Nanobody swaps against an ester cyclase from Chryseobacterium viscerum

The nanobody covers a surface of this ester cyclase built mostly from beta strands, where aromatic and aliphatic side chains lie among asparagines and glutamates. The effects described here are unverified predictions, since structures and outcomes alike are computed rather than measured.

Target sequence: MMRRGFPHIEWSNEEMITENDKVAVRFTMKGTHKGTFFGVPATGKPIAVSAMNFYRFYENKIIEEVGQPDLLGLLTQIGAVPAI

Starting nanobody: QVQLVESGGGLVQAGGSLRLSCAASRRIPNLLAVAWFRQAPGKEREFVAKILWFNGSTTYGDSVKGRFTISRDKGKNTVYLQMDSLKPEDTAVYYCAALEISPGLLYREEYDYWGQGTQVTVSS

Predicted starting complex, target first:
Amino acid sequence: MMRRGFPHIEWSNEEMITENDKVAVRFTMKGTHKGTFFGVPATGKPIAVSAMNFYRFYENKIIEEVGQPDLLGLLTQIGAVPAI
Amino acid sequence: QVQLVESGGGLVQAGGSLRLSCAASRRIPNLLAVAWFRQAPGKEREFVAKILWFNGSTTYGDSVKGRFTISRDKGKNTVYLQMDSLKPEDTAVYYCAALEISPGLLYREEYDYWGQGTQVTVSS
Repeated sequence: MMRRGFPHIEWSNEEMITENDKVAVRFTMKGTHKGTFFGVPATGKPIAVSAMNFYRFYENKIIEEVGQPDLLGLLTQIGAVPAI
Repeated sequence: QVQLVESGGGLVQAGGSLRLSCAASRRIPNLLAVAWFRQAPGKEREFVAKILWFNGSTTYGDSVKGRFTISRDKGKNTVYLQMDSLKPEDTAVYYCAALEISPGLLYREEYDYWGQGTQVTVSS
């Protein structure tokens, strides 16, 4: 999904917290808007937005991954919504 | 760029022991796991052992359980593979691999960093 609008998107891990079988990570996603994303044609604008992922392990295997990117921040940075 | 460097390989007689080391050229941020794999000529790469960095939990391949021990030294950013009771079937190139936690990890099939490998040869 993200790669269609941002084919060279990169991640930089900012913080990791662990407890038992769970890991939470806050990271930054960076890329350039080079394809249609949520109906917005490529703008060529750069983005840098936060995201948070939660991972759960069972018997040393990852069994769950859920993420929450800052989509509002992303859409703001490409000009699809007004700045706050 | 991070590079993993294996050491400690060599020639050993059956029943003997070797200790492999895996060191990173630079610190790996948000390291999740380090694993050992091996590949004998003409065979597929085989999982040997894994250690999860955040809690030290270990997993072993069936063919090496009870004979091999993976461990870590967090202060040295180094992982070890102690190989005891070696058999000729353990002859292979042993690779160290490291995995960072990242988005899409649930669907990942490959480790992020790989070493060049170290040869272990077990003679009869």

Numbering is sequential along each chain, with no antibody scheme. At the start, the binder's CDR1 touches target N13 and F57, while CDR2 gathers around target N60 and sets F54 against target T18, V23 and F57. CDR3 hydrogen bonds through its backbone to target N13, Y55 and E65. Every swap is in the binder, and each trial is compared with the reference, the best design so far.

Trial 1 combines T59L in CDR2 with P103G in CDR3. The predicted interface is worse than the reference's. T59 hydrogen bonds to target N60 and P103 rests on target W11 and F27, but the variant cannot be placed with confidence. Losing the hydroxyl or the rigid proline ring could each be responsible.

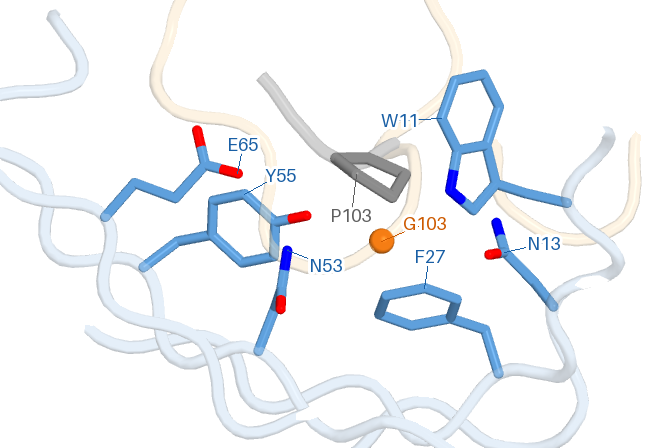
P103G laid onto the reference pose near target W11 and F27, with the old side chain gray, the new one orange and target residues blue. Here and below, any dashes link polar atoms that lie close in one sampled model; the text follows the consensus of the predictions, so the two can differ.

Trial 2 makes L105I in CDR3, and the prediction is a loss of affinity. L105 lies against target Y55 and I62, with its backbone bonded to target E65. The variant has no reliable pose. Isoleucine is just as hydrophobic but branches nearer the backbone, which suggests that shape matters here.

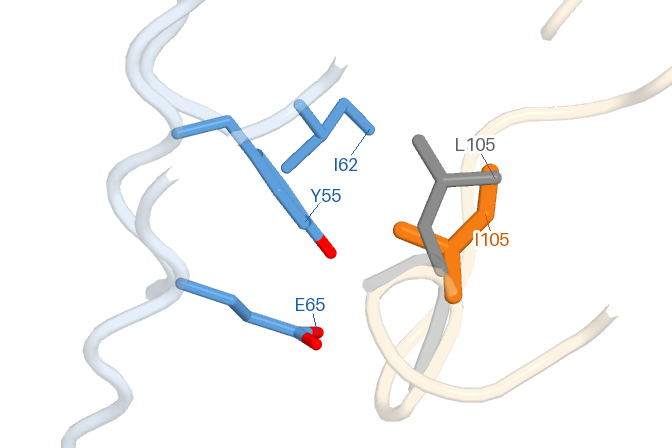
L105I with target Y55, I62 and E65.

Trial 3 pairs N30H in CDR1 with L52W in CDR2. With both, the complex is expected to be about as stable as before. H30 extends the asparagine's contact with target N13 to E15 and M16. W52 adds contact with target F57 and bonds to the backbone of target N60, while binder K50 loses its bond to that backbone. The extra contact brings no clear benefit, and neither swap is kept.

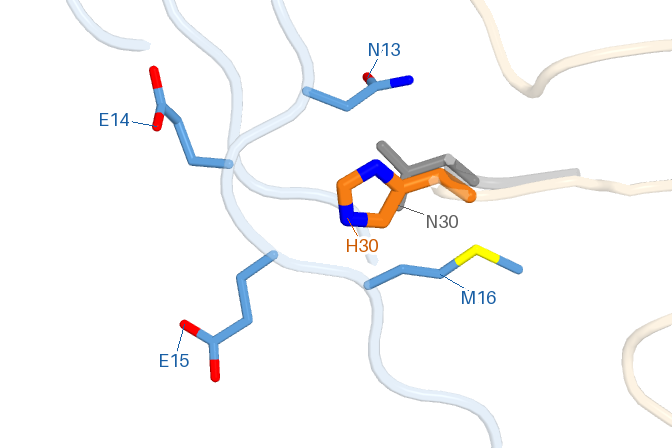
N30H with target N13, E14, E15 and M16.

Trial 4 makes L105F, giving a modelled interface far worse than the reference's. The leucine's fit against target Y55 and I62 gives way to an uncertain pose. The rigid ring may be too bulky to let the neighbouring backbone sit against target E65.

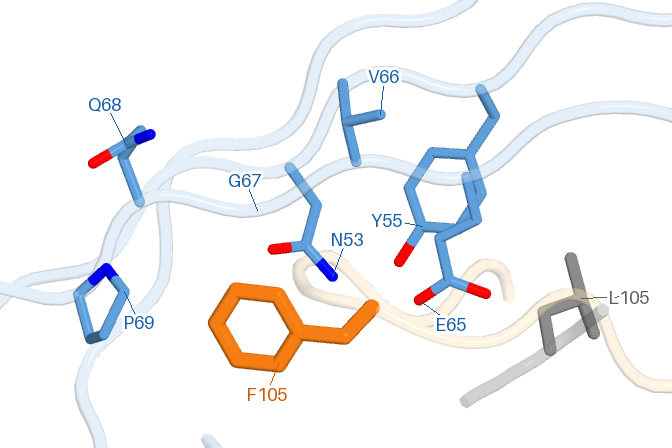
L105F laid onto the reference pose near target Y55 and E65.

Trial 5 makes S102R and L106I, both in CDR3, for a predicted gain in affinity. R102 keeps the serine's backbone bond to target Y55 and shows no salt bridge. I106 trades contact with target I63 for E64, while holding on to target I62 and E65. Elsewhere, binder T59 now leans on target N60, T58 loses its bond to that residue, and L105 leaves target Y55. These shifts do not clearly explain the gain, and neither swap can be credited alone. Both enter the reference.

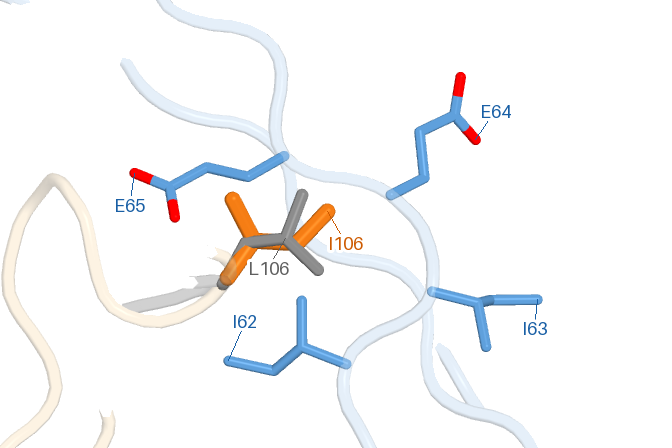
L106I with target I62, I63, E64 and E65.

Trial 6 applies L105F to the updated reference, and the complex is predicted to be much less stable. Here L105 touches target I62 and bonds through its backbone to target E65. Phenylalanine again leaves the pose unresolved, so the changed neighbours do not appear to make room for it.

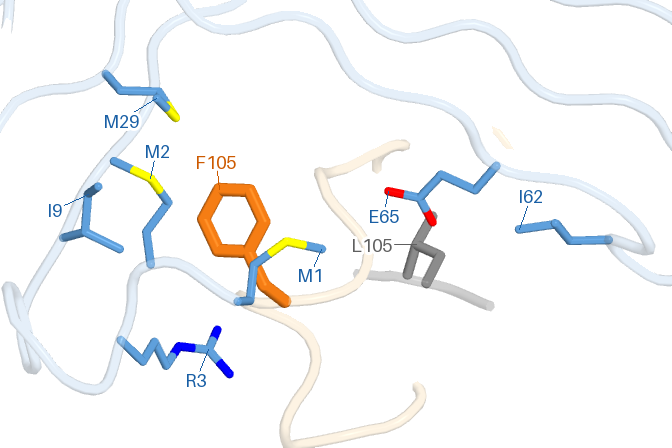
L105F laid onto the reference pose, with target M29, I62 and E65 among the residues drawn.

Trial 7 combines R102V and P103I. The computed interface is far worse than the reference's. R102 bonds through its backbone to target Y55 and P103 sits on target W11 and F27, whereas the variant finds no dependable placement. Adjacent beta-branched residues, with the proline gone, may disfavour the turn that CDR3 makes here.

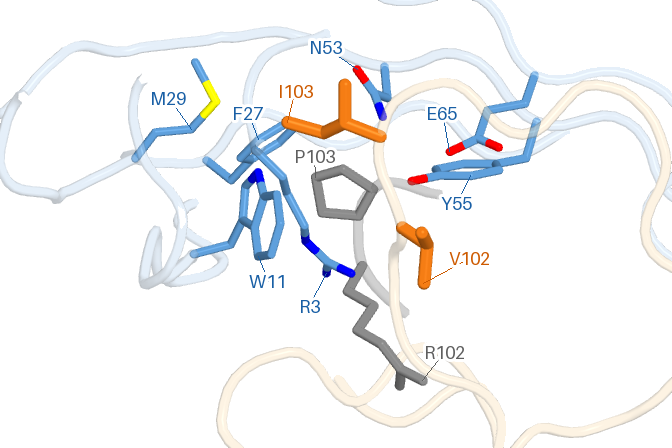
R102V and P103I with target W11, F27 and Y55.

Trial 8 pairs F54L in CDR2 with I106F in CDR3, and a large loss of affinity is predicted. In the reference, F54 spreads over target T18, D21, V23 and F57, and I106 lies along target I62, E64 and E65. The variant's position is uncertain. Leucine may underfill the first site, or phenylalanine may crowd the second.

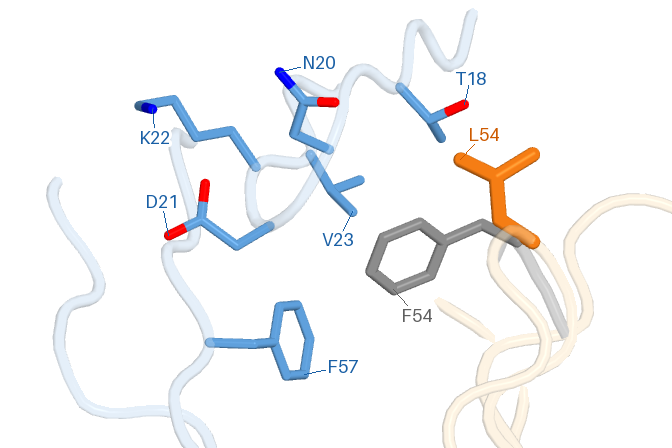
F54L laid onto the reference pose near target T18, D21, V23 and F57.

Trial 9 makes N30Y in CDR1, and the complex is expected to be much more stable. The reference's asparagine touches target N13 and M16. Tyrosine lies along the whole stretch from target N13 to M16 and hydrogen bonds to the backbone of N13 and E14. Binder K50 also gains contact with target N60, while I101 leaves target V23. A broad ring tipped with a hydroxyl seems to suit this strand, covering its side chains while reaching its backbone. Y30 joins the reference.

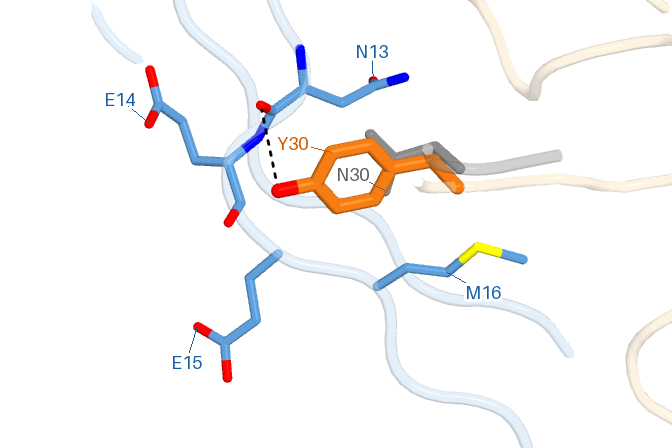
N30Y with target N13, E14, E15 and M16.

Trial 10 combines F54L and L105H, for a modelled interface far worse than the reference's. The original residues cover target T18, V23 and F57 and target I62 respectively, and no trustworthy pose emerges without them. A polar ring may suit position 105 poorly, so the loss cannot be pinned on F54L.

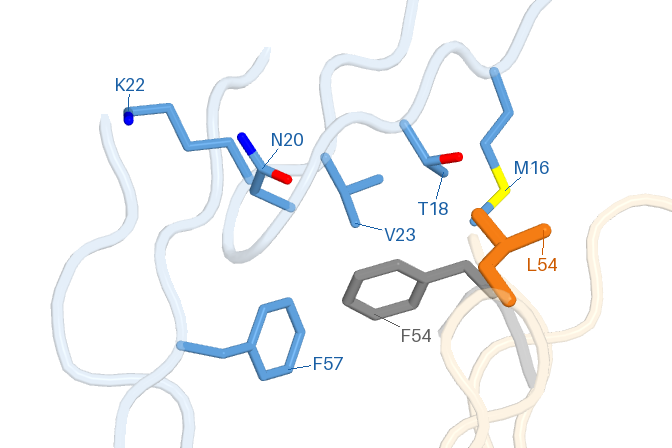
F54L laid onto the reference pose near target T18, V23 and F57.

Trial 11 makes I101V and R102Q in CDR3, and predicted affinity falls sharply. V101 keeps the backbone bond to target N13 and the contact with V25, but exchanges target Y55 for M16. Q102 only grazes target Y55, where R102 had a backbone bond. Further along, binder G104 and L105 lose their bonds to target E65, and L105 leaves target I62. The pair appears to loosen much of the loop.

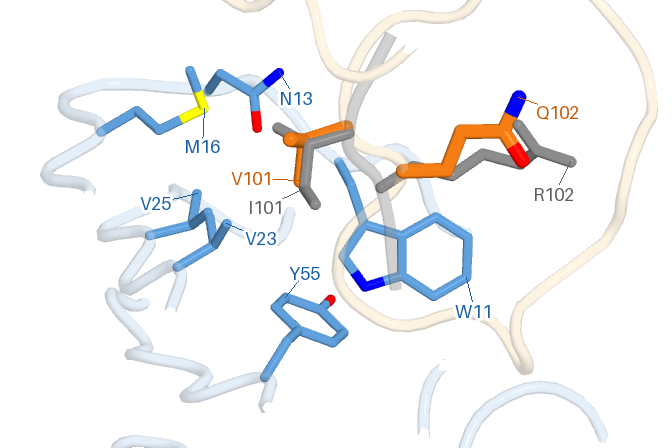
I101V and R102Q with target N13, M16, V25 and Y55.

Trial 12 makes Y30Q, and the complex is predicted to be much less stable. Q30 still touches target N13, E15 and M16, but loses contact with target E14 and the tyrosine's bonds to the strand backbone. Binder N55 also loses a bond to the backbone of target N20. A flexible polar side chain seems unable to stand in for the ring and its hydroxyl.

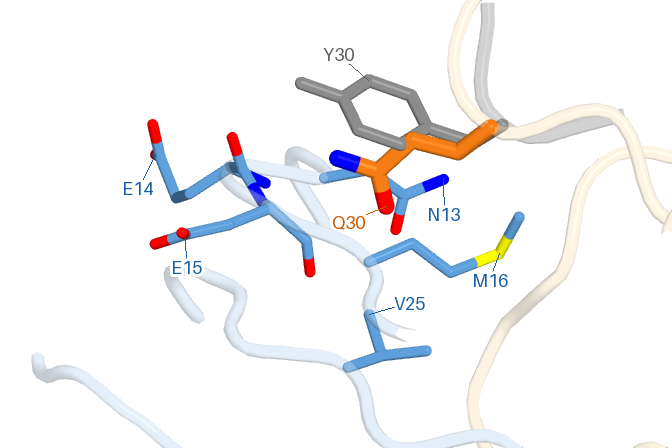
Y30Q with target N13, E14, E15 and M16.

Trial 13 pairs S57E in CDR2 with L105G in CDR3. The predicted interface is far worse than the reference's. S57 bonds to target N60 through both side chain and backbone, whereas E57 only brushes target N60 and E59, whose like charge may repel it. G105 holds no lasting contact, giving up target I62 and E65. Binder R102 and I106 also lose their backbone bonds to the target. Either swap could be costly.

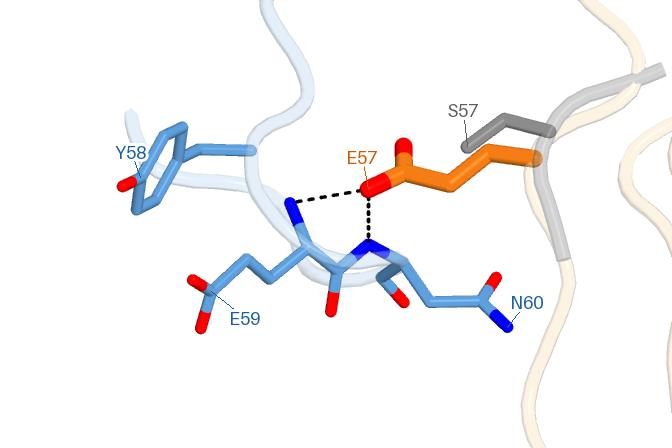
S57E with target Y58, E59 and N60.

Trial 14 makes Y30L, with a large predicted loss of affinity. L30 touches only target N13 and M16, and its side chain cannot form the tyrosine's hydrogen bonds. Binder T58 and T59 gain bonds to target N60, which apparently do not compensate. Hydrophobic contact alone seems insufficient at position 30.

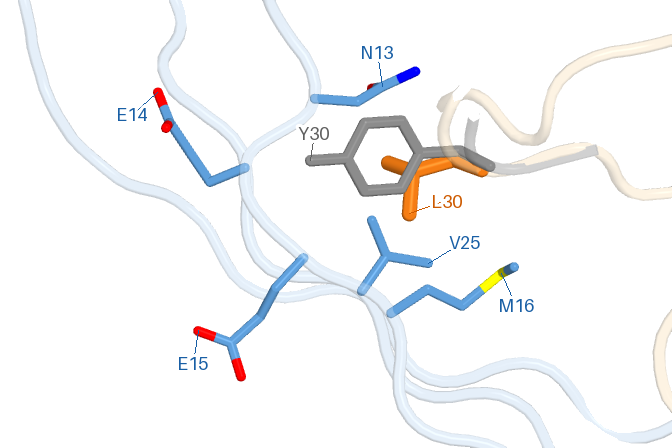
Y30L with target N13, E14, E15 and M16.

Trial 15 combines P103F and G104L in CDR3, and the complex is expected to be less stable. F103 keeps the proline's contacts with target W11 and F27 and adds M29, while L104 keeps the glycine's backbone bond to target E65. The contacts do not explain the loss. Proline and glycine may favour a turn that the larger residues adopt less easily.

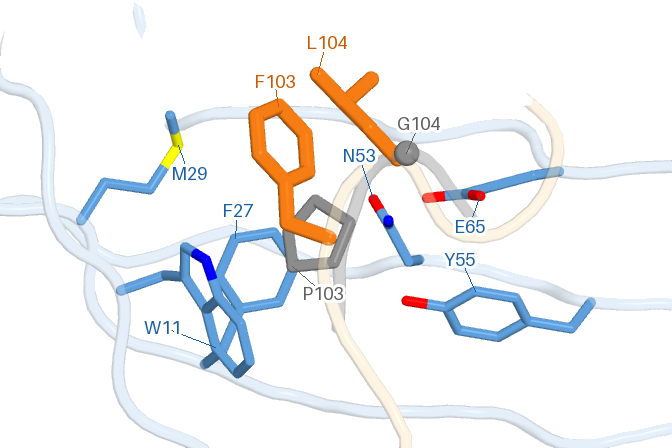
P103F and G104L with target W11, F27, M29 and E65.

Trial 16 makes Y30G, and the modelled interface is worse than the reference's. G30 hardly reaches target N13 and M16, and the tyrosine's hydrogen bonds are gone. This fits the value of tyrosine here, though the contacts do not show why glycine costs less than glutamine or leucine.

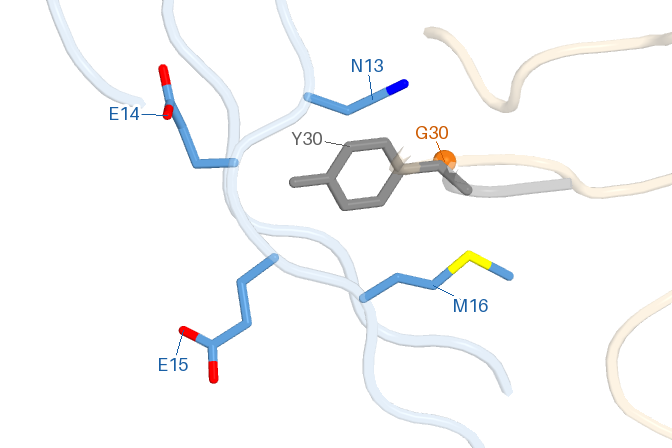
Y30G with target N13, E14, E15 and M16.

Trial 17 makes T58S in CDR2, with little or no predicted effect on affinity. Both residues only skim target N60, so the lost methyl group probably contributes little. The reference keeps T58.

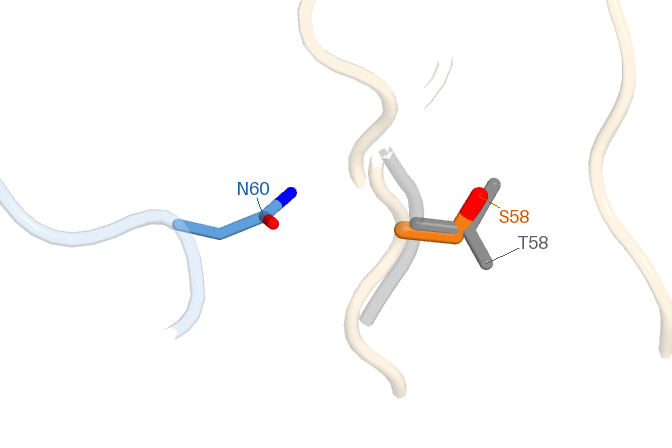
T58S with target N60.

The best design overall comes from trial 9 and carries N30Y, S102R and L106I. It is predicted to bind far better than the starting nanobody, with moderate confidence in the modelled interface.

Final nanobody: QVQLVESGGGLVQAGGSLRLSCAASRRIPYLLAVAWFRQAPGKEREFVAKILWFNGSTTYGDSVKGRFTISRDKGKNTVYLQMDSLKPEDTAVYYCAALEIRPGLIYREEYDYWGQGTQVTVSS

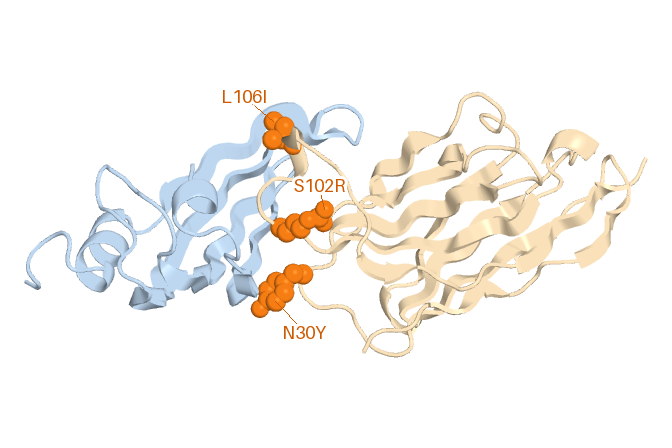
The whole final complex, with the target pale blue, the binder pale orange and the side chains that differ from the start as orange spheres.

The predictions favour tyrosine at binder position 30, covering target N13 to M16 and bonding to that strand's backbone. Glutamine, leucine and glycine all fall short. They also favour a CDR3 that keeps its backbone bonds to target N13, Y55 and E65. Leucine at 105, against target I62, is the best-supported choice in that loop, since isoleucine and phenylalanine each lower predicted affinity on their own. I101 on target V25 and Y55, P103 on target W11 and F27, and G104 beside target E65 are worth retaining, though they are only tested in paired swaps. R102 and I106 are favoured as a pair.

In CDR2, the predictions lean towards an aromatic F54 over target T18, V23 and F57, and small polar residues at 57 and 59 beside target N60, again on paired evidence. Position 58 tolerates serine. They argue against bulky rings at 105 and against replacing the proline at 103, and give no reason to add bulk merely to touch more of the target.